Q: What surface of Immunity protein 53, from Hyphomicrobiales, does this antibody Fv cover?

Target sequence: MDLRWSINLLEDGAVVTQDGEYLGTWGIDESDAIYEFTPDGAADPLLCSGFVKFLCDHIKQWHSQQQSGGA

Starting Fv: VH: QVQLVQSGAEVKKPGASVKLSCKASGFTSTNIVISWVRQAPGQGLEWMGEILLSEGMANYAQKFQGRVTITADTSTSTAYMELSSLRSEDTAVYYCARGIIVARGRGVVILSVYLESWGQGTLVTVSS VL: DIQMTQSPSSLSASVGDKVTITCHASQGISSLLAWYQQKPGKAPKPLIYAASSLQSGVPSRFSGGGSGADYTLTISSLQPEDFATYYCQQSSSDSYTFGQGTKVEIK

This is the structural model for those sequences.
Amino acid sequence: MDLRWSINLLEDGAVVTQDGEYLGTWGIDESDAIYEFTPDGAADPLLCSGFVKFLCDHIKQWHSQQQSGGA
Amino acid sequence: QVQLVQSGAEVKKPGASVKLSCKASGFTSTNIVISWVRQAPGQGLEWMGEILLSEGMANYAQKFQGRVTITADTSTSTAYMELSSLRSEDTAVYYCARGIIVARGRGVVILSVYLESWGQGTLVTVSS
Amino acid sequence: DIQMTQSPSSLSASVGDKVTITCHASQGISSLLAWYQQKPGKAPKPLIYAASSLQSGVPSRFSGGGSGADYTLTISSLQPEDFATYYCQQSSSDSYTFGQGTKVEIK
């Protein structure tokens, strides 16, 4: 499996980092217009975008904030 | 038709900042990806970063991280690029370009980006 | 960052010649590569995306090929209007990089 980006979307709905860390799931919303990310363990989508590329960018930013919260 | 109109030429001293604009017109929505690419005199092309206008989400090339800020005004369909701490080697023509994102699956979603439409370029000259 | 190296840096050719420009990536890029043409004083324009897909309006004498880390742009019969500099660009990572360019001069 070629995980070439910081955030990778797998066709099975998984979201993983370049190092293979599982972050949650992605999919398209009910309107078939918006891509959504649901963090692992969450009941509802947290992030969305009209482009899968920019959904990944939102997830990258969110994930980065999660890791820096221990300052 | 689709057009990217850039702001005019700038002359700056070392240590200053410059902020350039790129107005997108002729598009049917603000779901537009704008990249900034520069070209020093006699040199090649250098990608600086990108932004999705509708969301204001920006990404930067590592070389420019910390010196470049790309922003958007969705009400005017305009992207801005600000480069700080200017040096003489920042003298270049700065282009904005519309990115097209092509996604395809092969177990992992593969994301291809290419620059379909380009602005005319803005010359920034940094000299003492 | 993925380094992109074009060969040759420049070339001279006659109208009607077949011209081949190569682009080598420092790692495999899975055909996530575009080619651009730039004439002096003008913005670049796209020719090829996804390594081999011809942009709308681009003459059929232009073609792209390759895989893995090695890609080519071919002009099957060089025309006077093809006098330009050509750039490859990868989008296989979070950051995009261009080759250094290949200047094509008409004899």

A: It covers a helix bearing K53, F54, D57 and H58, the loop before it, and the N-terminal stretch that includes R4, W5 and L9. Target residues have no prefix; H: and L: mark the heavy and light chains, each numbered sequentially. All structures and outcomes here are model predictions, untested by experiment.

Q: Taking the starting design as the incumbent, the best so far, what does H:V33S do?

A: Predicted affinity decreases. In CDR-H1, H:V33 rests against the ring of F54, whereas the serine variant has no reliable placement on the target. A small polar side chain probably covers that aromatic surface poorly.

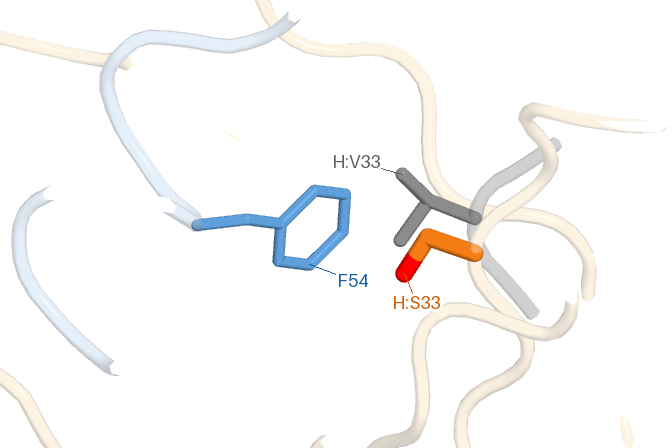
H:V33S near F54, with the old side chain gray, the new one orange and target residues blue. Here and below, any dashes link polar atoms that lie close in one sampled model; a bond that most other predictions lack is treated as absent in the text.

Q: What about H:M57E, in CDR-H2?

A: Predicted binding is weaker. The methionine lies across F54, D57 and H58; with glutamate, the model cannot settle on a binding mode. Trading flexible nonpolar contact for a negative charge beside D57 is a likely cause.

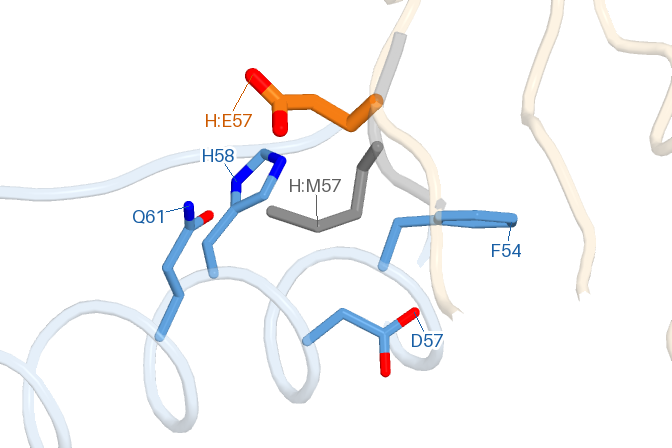
H:M57E with F54, D57, H58 and Q61.

Q: And reversing a charge in that loop with H:E50K?

A: Predicted affinity falls. H:E50 forms a salt bridge with K53 and touches F54, though it also sits near the like-charged D57. The lysine variant's pose is uncertain, but pairing with K53 seems to matter more than relieving repulsion from D57.

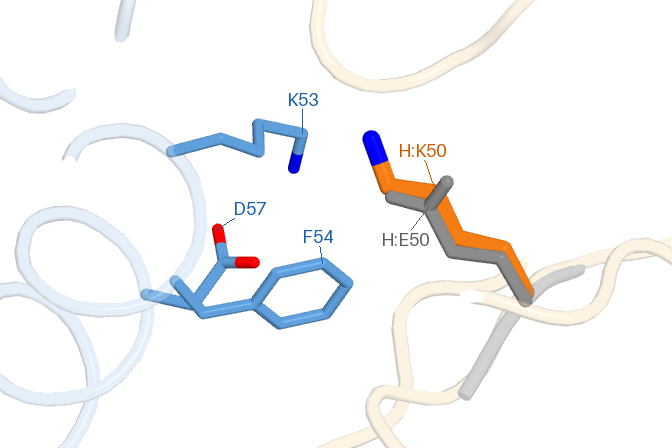
H:E50K laid onto the incumbent's pose, with K53, F54 and D57.

Q: How does L:S92N fare in CDR-L3?

A: Predicted binding is essentially unchanged, so the incumbent stays. Asparagine hydrogen-bonds to R4 just as serine does, suggesting that either small polar residue serves. Elsewhere, H:V33 gains contact with F51 and L:D94 loses its bond to the S6 backbone.

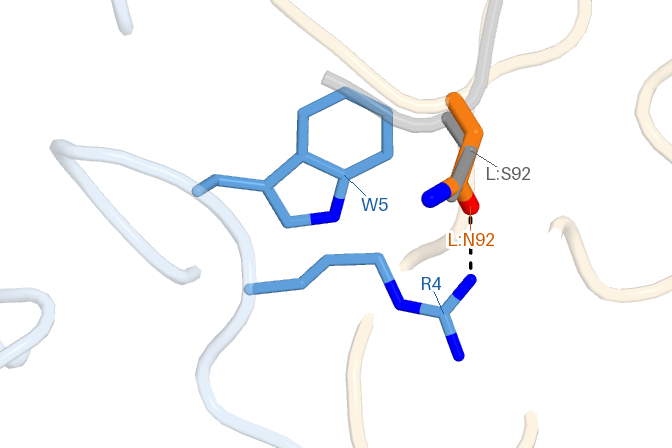
L:S92N beside R4 and W5.

Q: What follows from H:E55L?

A: Predicted affinity drops. This CDR-H2 glutamate lies against S49 and hydrogen-bonds to S49, H58 and the G50 backbone. Leucine's side chain cannot make such bonds, which may be why the variant lacks a dependable pose.

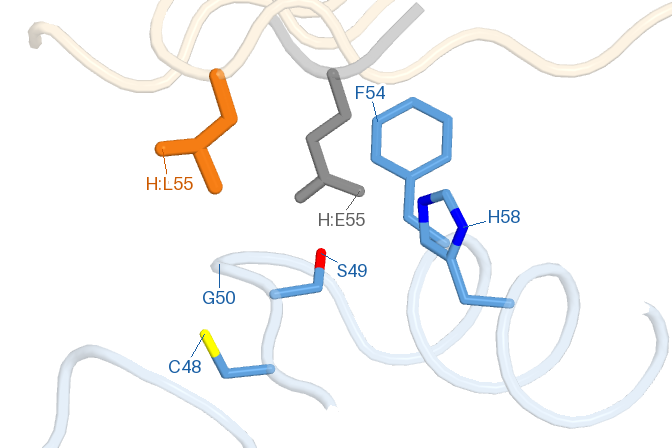
H:E55L among C48, S49, G50, F54 and H58.

Q: What happens with H:I110E, in CDR-H3?

A: Predicted affinity increases greatly, and this variant becomes the incumbent. Isoleucine only packs against W5; glutamate keeps that contact and adds a salt bridge to R4. Its methylenes plausibly suit the ring while its charged tip complements the arginine. The L:S93 backbone also gains a hydrogen bond to W5, and L:D94 now presses against S6, while the bonds from H:N59 to D57 and L:S30 to R4 disappear.

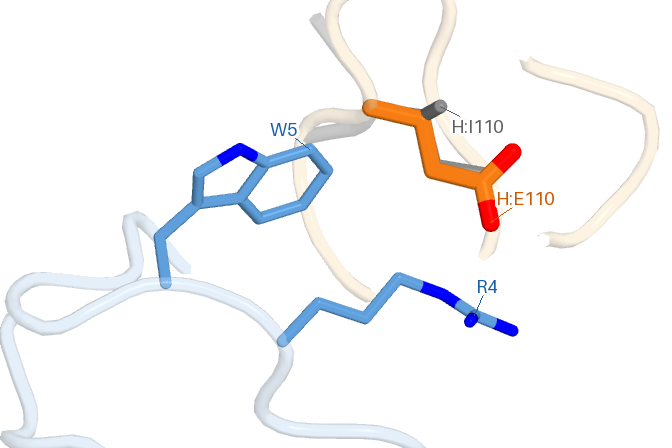
H:I110E with R4 and W5.

Q: What does H:I101V do in the same loop?

A: Predicted binding weakens. Isoleucine reaches K53 and F54, but the shorter valine reaches only K53. H:E50 also loses touch with F54, and L:S93 loses its bond to W5. The extra carbon appears to help keep F54 covered.

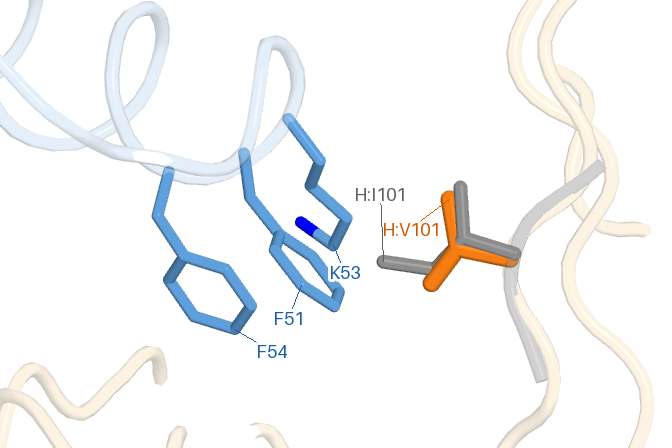
H:I101V near F51, K53 and F54.

Q: And H:L53I together with H:V109I?

A: Predicted binding is stronger, and both mutations enter the incumbent. Neither residue at H:53, in CDR-H2, makes lasting target contact. At H:109, in CDR-H3, isoleucine keeps valine's backbone hydrogen bonding with L9 and its packing against L9 and W26. The unchanged contacts do not explain the gain, and neither mutation can be credited alone.

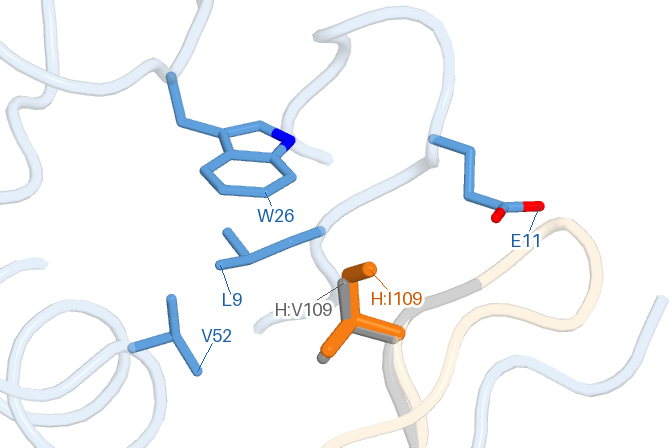
H:V109I with L9, E11, W26 and V52.

Q: What comes of L:G28S, in CDR-L1?

A: Predicted affinity holds about level, and glycine stays. Both residues hydrogen-bond to R4 through their backbone, so the added side chain seems to contribute little.

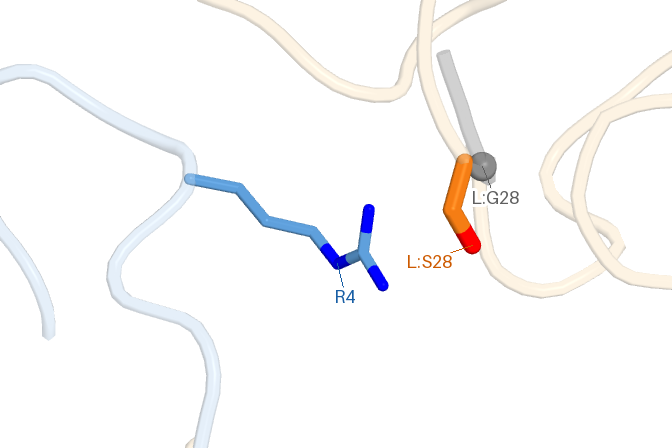
L:G28S beside R4.

Q: How about L:Y96K, in CDR-L3?

A: Predicted affinity decreases sharply. The tyrosine only grazes K53, yet the lysine variant cannot be placed with confidence. A positive charge near K53 may be repelled, or the ring may support the surrounding loops; so light a contact does not settle which.

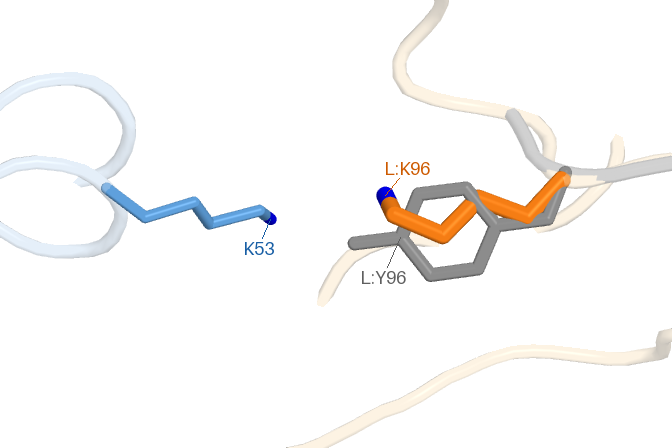
L:Y96K superimposed on the incumbent's pose, with K53.

Q: Returning to L:92, what does L:S92F do?

A: Predicted binding is much weaker. Serine's hydrogen bond to R4 gives way to packing against R4 and W5 and a backbone bond to W5. Contacts also appear between H:V33 and F51, H:N59 and D57, and H:V108 and W5. However, hydrogen bonds are lost from L:G28 to R4, L:S93 to W5 and L:D94 to the S6 backbone. Since asparagine is tolerated, the bulky nonpolar ring probably disrupts this polar network.

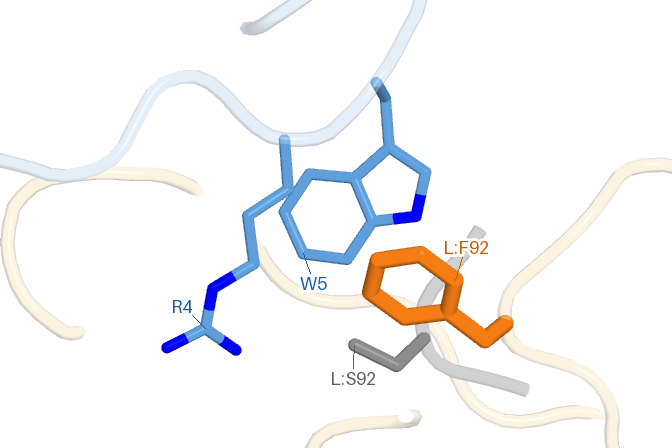
L:S92F with R4 and W5.

Q: What about H:L111F, in CDR-H3?

A: Predicted affinity rises, making this the new incumbent. Leucine contacts only K53, while phenylalanine reaches W5, V52, K53 and C56; H:V33 also picks up F51. The broader ring likely fills a largely nonpolar space between the helix and the N-terminal loop.

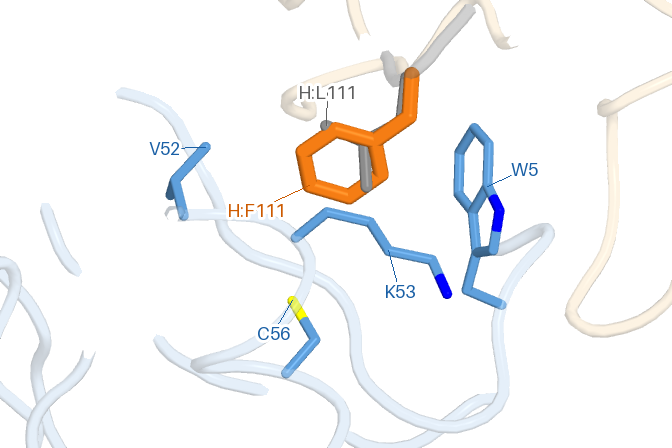
H:L111F among W5, V52, K53 and C56.

Q: And L:S91T, in CDR-L3?

A: Predicted binding stays much the same, and the mutation is not kept. Either residue merely brushes W5. R4 loses its salt bridge with H:E110 and its hydrogen bond with L:S92 at no evident cost, a caution against explaining an outcome by any single contact.

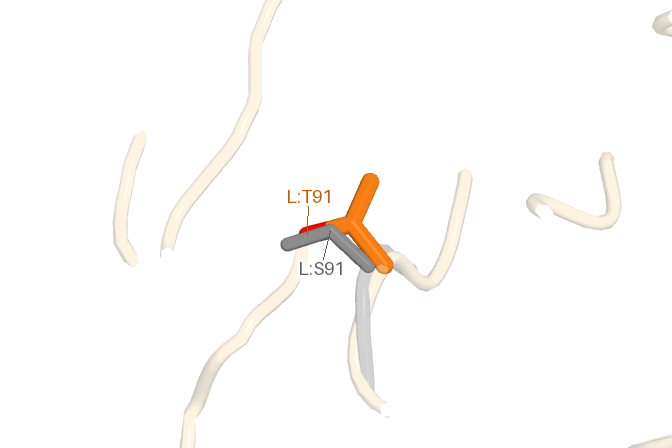
L:S91T, with no target residue close enough to be drawn.

Q: How does H:I109F compare?

A: Predicted binding is weaker. Phenylalanine retains the backbone pairing with L9 and the packing against L9 and W26. H:V108 gains contact with N8, while H:V33 loses F51. These shifts offer no clear explanation, though the site may fit a branched aliphatic residue better than a ring.

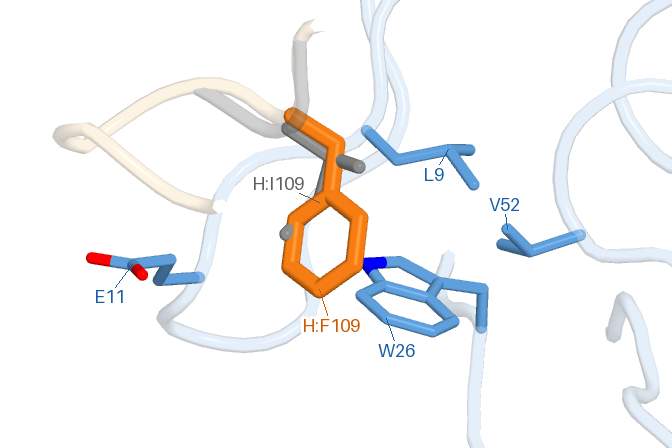
H:I109F with L9, E11, W26 and V52.

Q: What results from H:I101D combined with H:G107L, both in CDR-H3?

A: Predicted affinity decreases steeply. Aspartate at H:101 keeps contact with K53 but gives up F54. Leucine at H:107 preserves the backbone-to-backbone bond with E11 but loses glycine's additional bond to that residue. H:V33's contact with F51 and H:E110's salt bridge with R4 also vanish. Losing F54 echoes H:I101V, but the two mutations' effects cannot be separated.

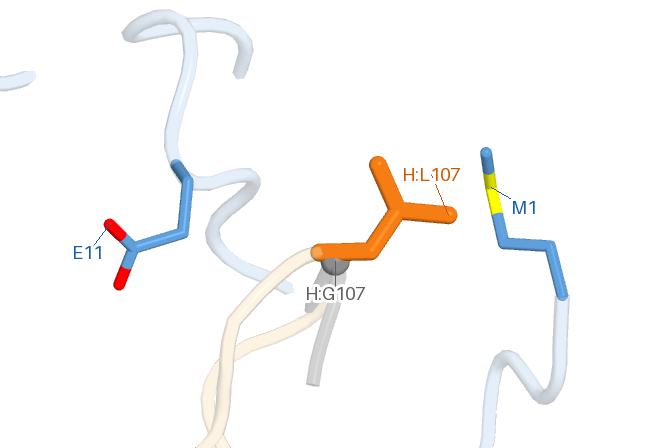
H:G107L near M1 and E11.

Q: And H:V108N, in that same loop?

A: Predicted affinity goes down, leaving the incumbent in place. Valine nestles against M1 and L10. Asparagine keeps L10 and hydrogen-bonds to the D2 backbone, but loses M1. The new bond apparently does not repay the lost hydrophobic contact and the cost of taking an amide out of water.

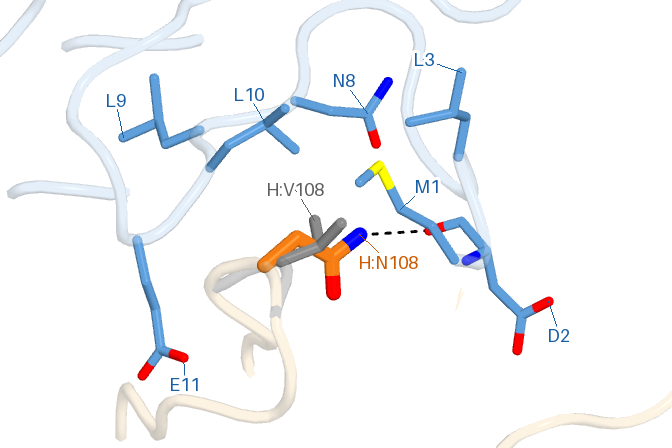
H:V108N with M1, D2, L3, N8, L9, L10 and E11.

Q: Which design comes out best overall?

A: The one carrying H:L53I, H:V109I, H:I110E and H:L111F. Its predicted binding is much stronger than the starting design's, and its interface is modelled with confidence.

Final Fv: VH: QVQLVQSGAEVKKPGASVKLSCKASGFTSTNIVISWVRQAPGQGLEWMGEILISEGMANYAQKFQGRVTITADTSTSTAYMELSSLRSEDTAVYYCARGIIVARGRGVIEFSVYLESWGQGTLVTVSS VL: DIQMTQSPSSLSASVGDKVTITCHASQGISSLLAWYQQKPGKAPKPLIYAASSLQSGVPSRFSGGGSGADYTLTISSLQPEDFATYYCQQSSSDSYTFGQGTKVEIK

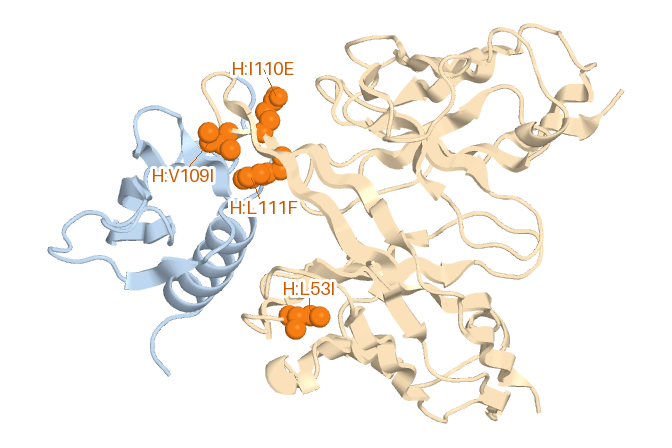
The whole final complex, with the target pale blue, the binder pale orange and side chains that differ from the start as orange spheres.

Q: What does this target want from a binder?

A: The predictions favor nonpolar cover around F51 and F54, supplied by H:V33, H:L52, H:M57 and H:I101. Charged partners border that patch: H:E50 pairs with K53, and H:E55 hydrogen-bonds to S49, G50 and H58.

Along the N-terminal stretch, they favor CDR-H3 backbone pairing with L9 and E11, with valine at H:108 and a branched aliphatic residue at H:109. Glutamate suits H:110, beside R4 and W5, and phenylalanine suits H:111, between W5 and the helix. The light chain adds hydrogen bonds to R4, W5 and S6 and a salt bridge from L:D94 to K60, with a small polar residue preferred at L:92.

They disfavor lysine near K53 at H:50 or L:96, glutamate at H:57, leucine at H:55, a shorter side chain at H:101, and polar replacements at H:33 or H:108. Aromatic bulk depends on location: phenylalanine raises predicted affinity at H:111 but lowers it at H:109 and L:92.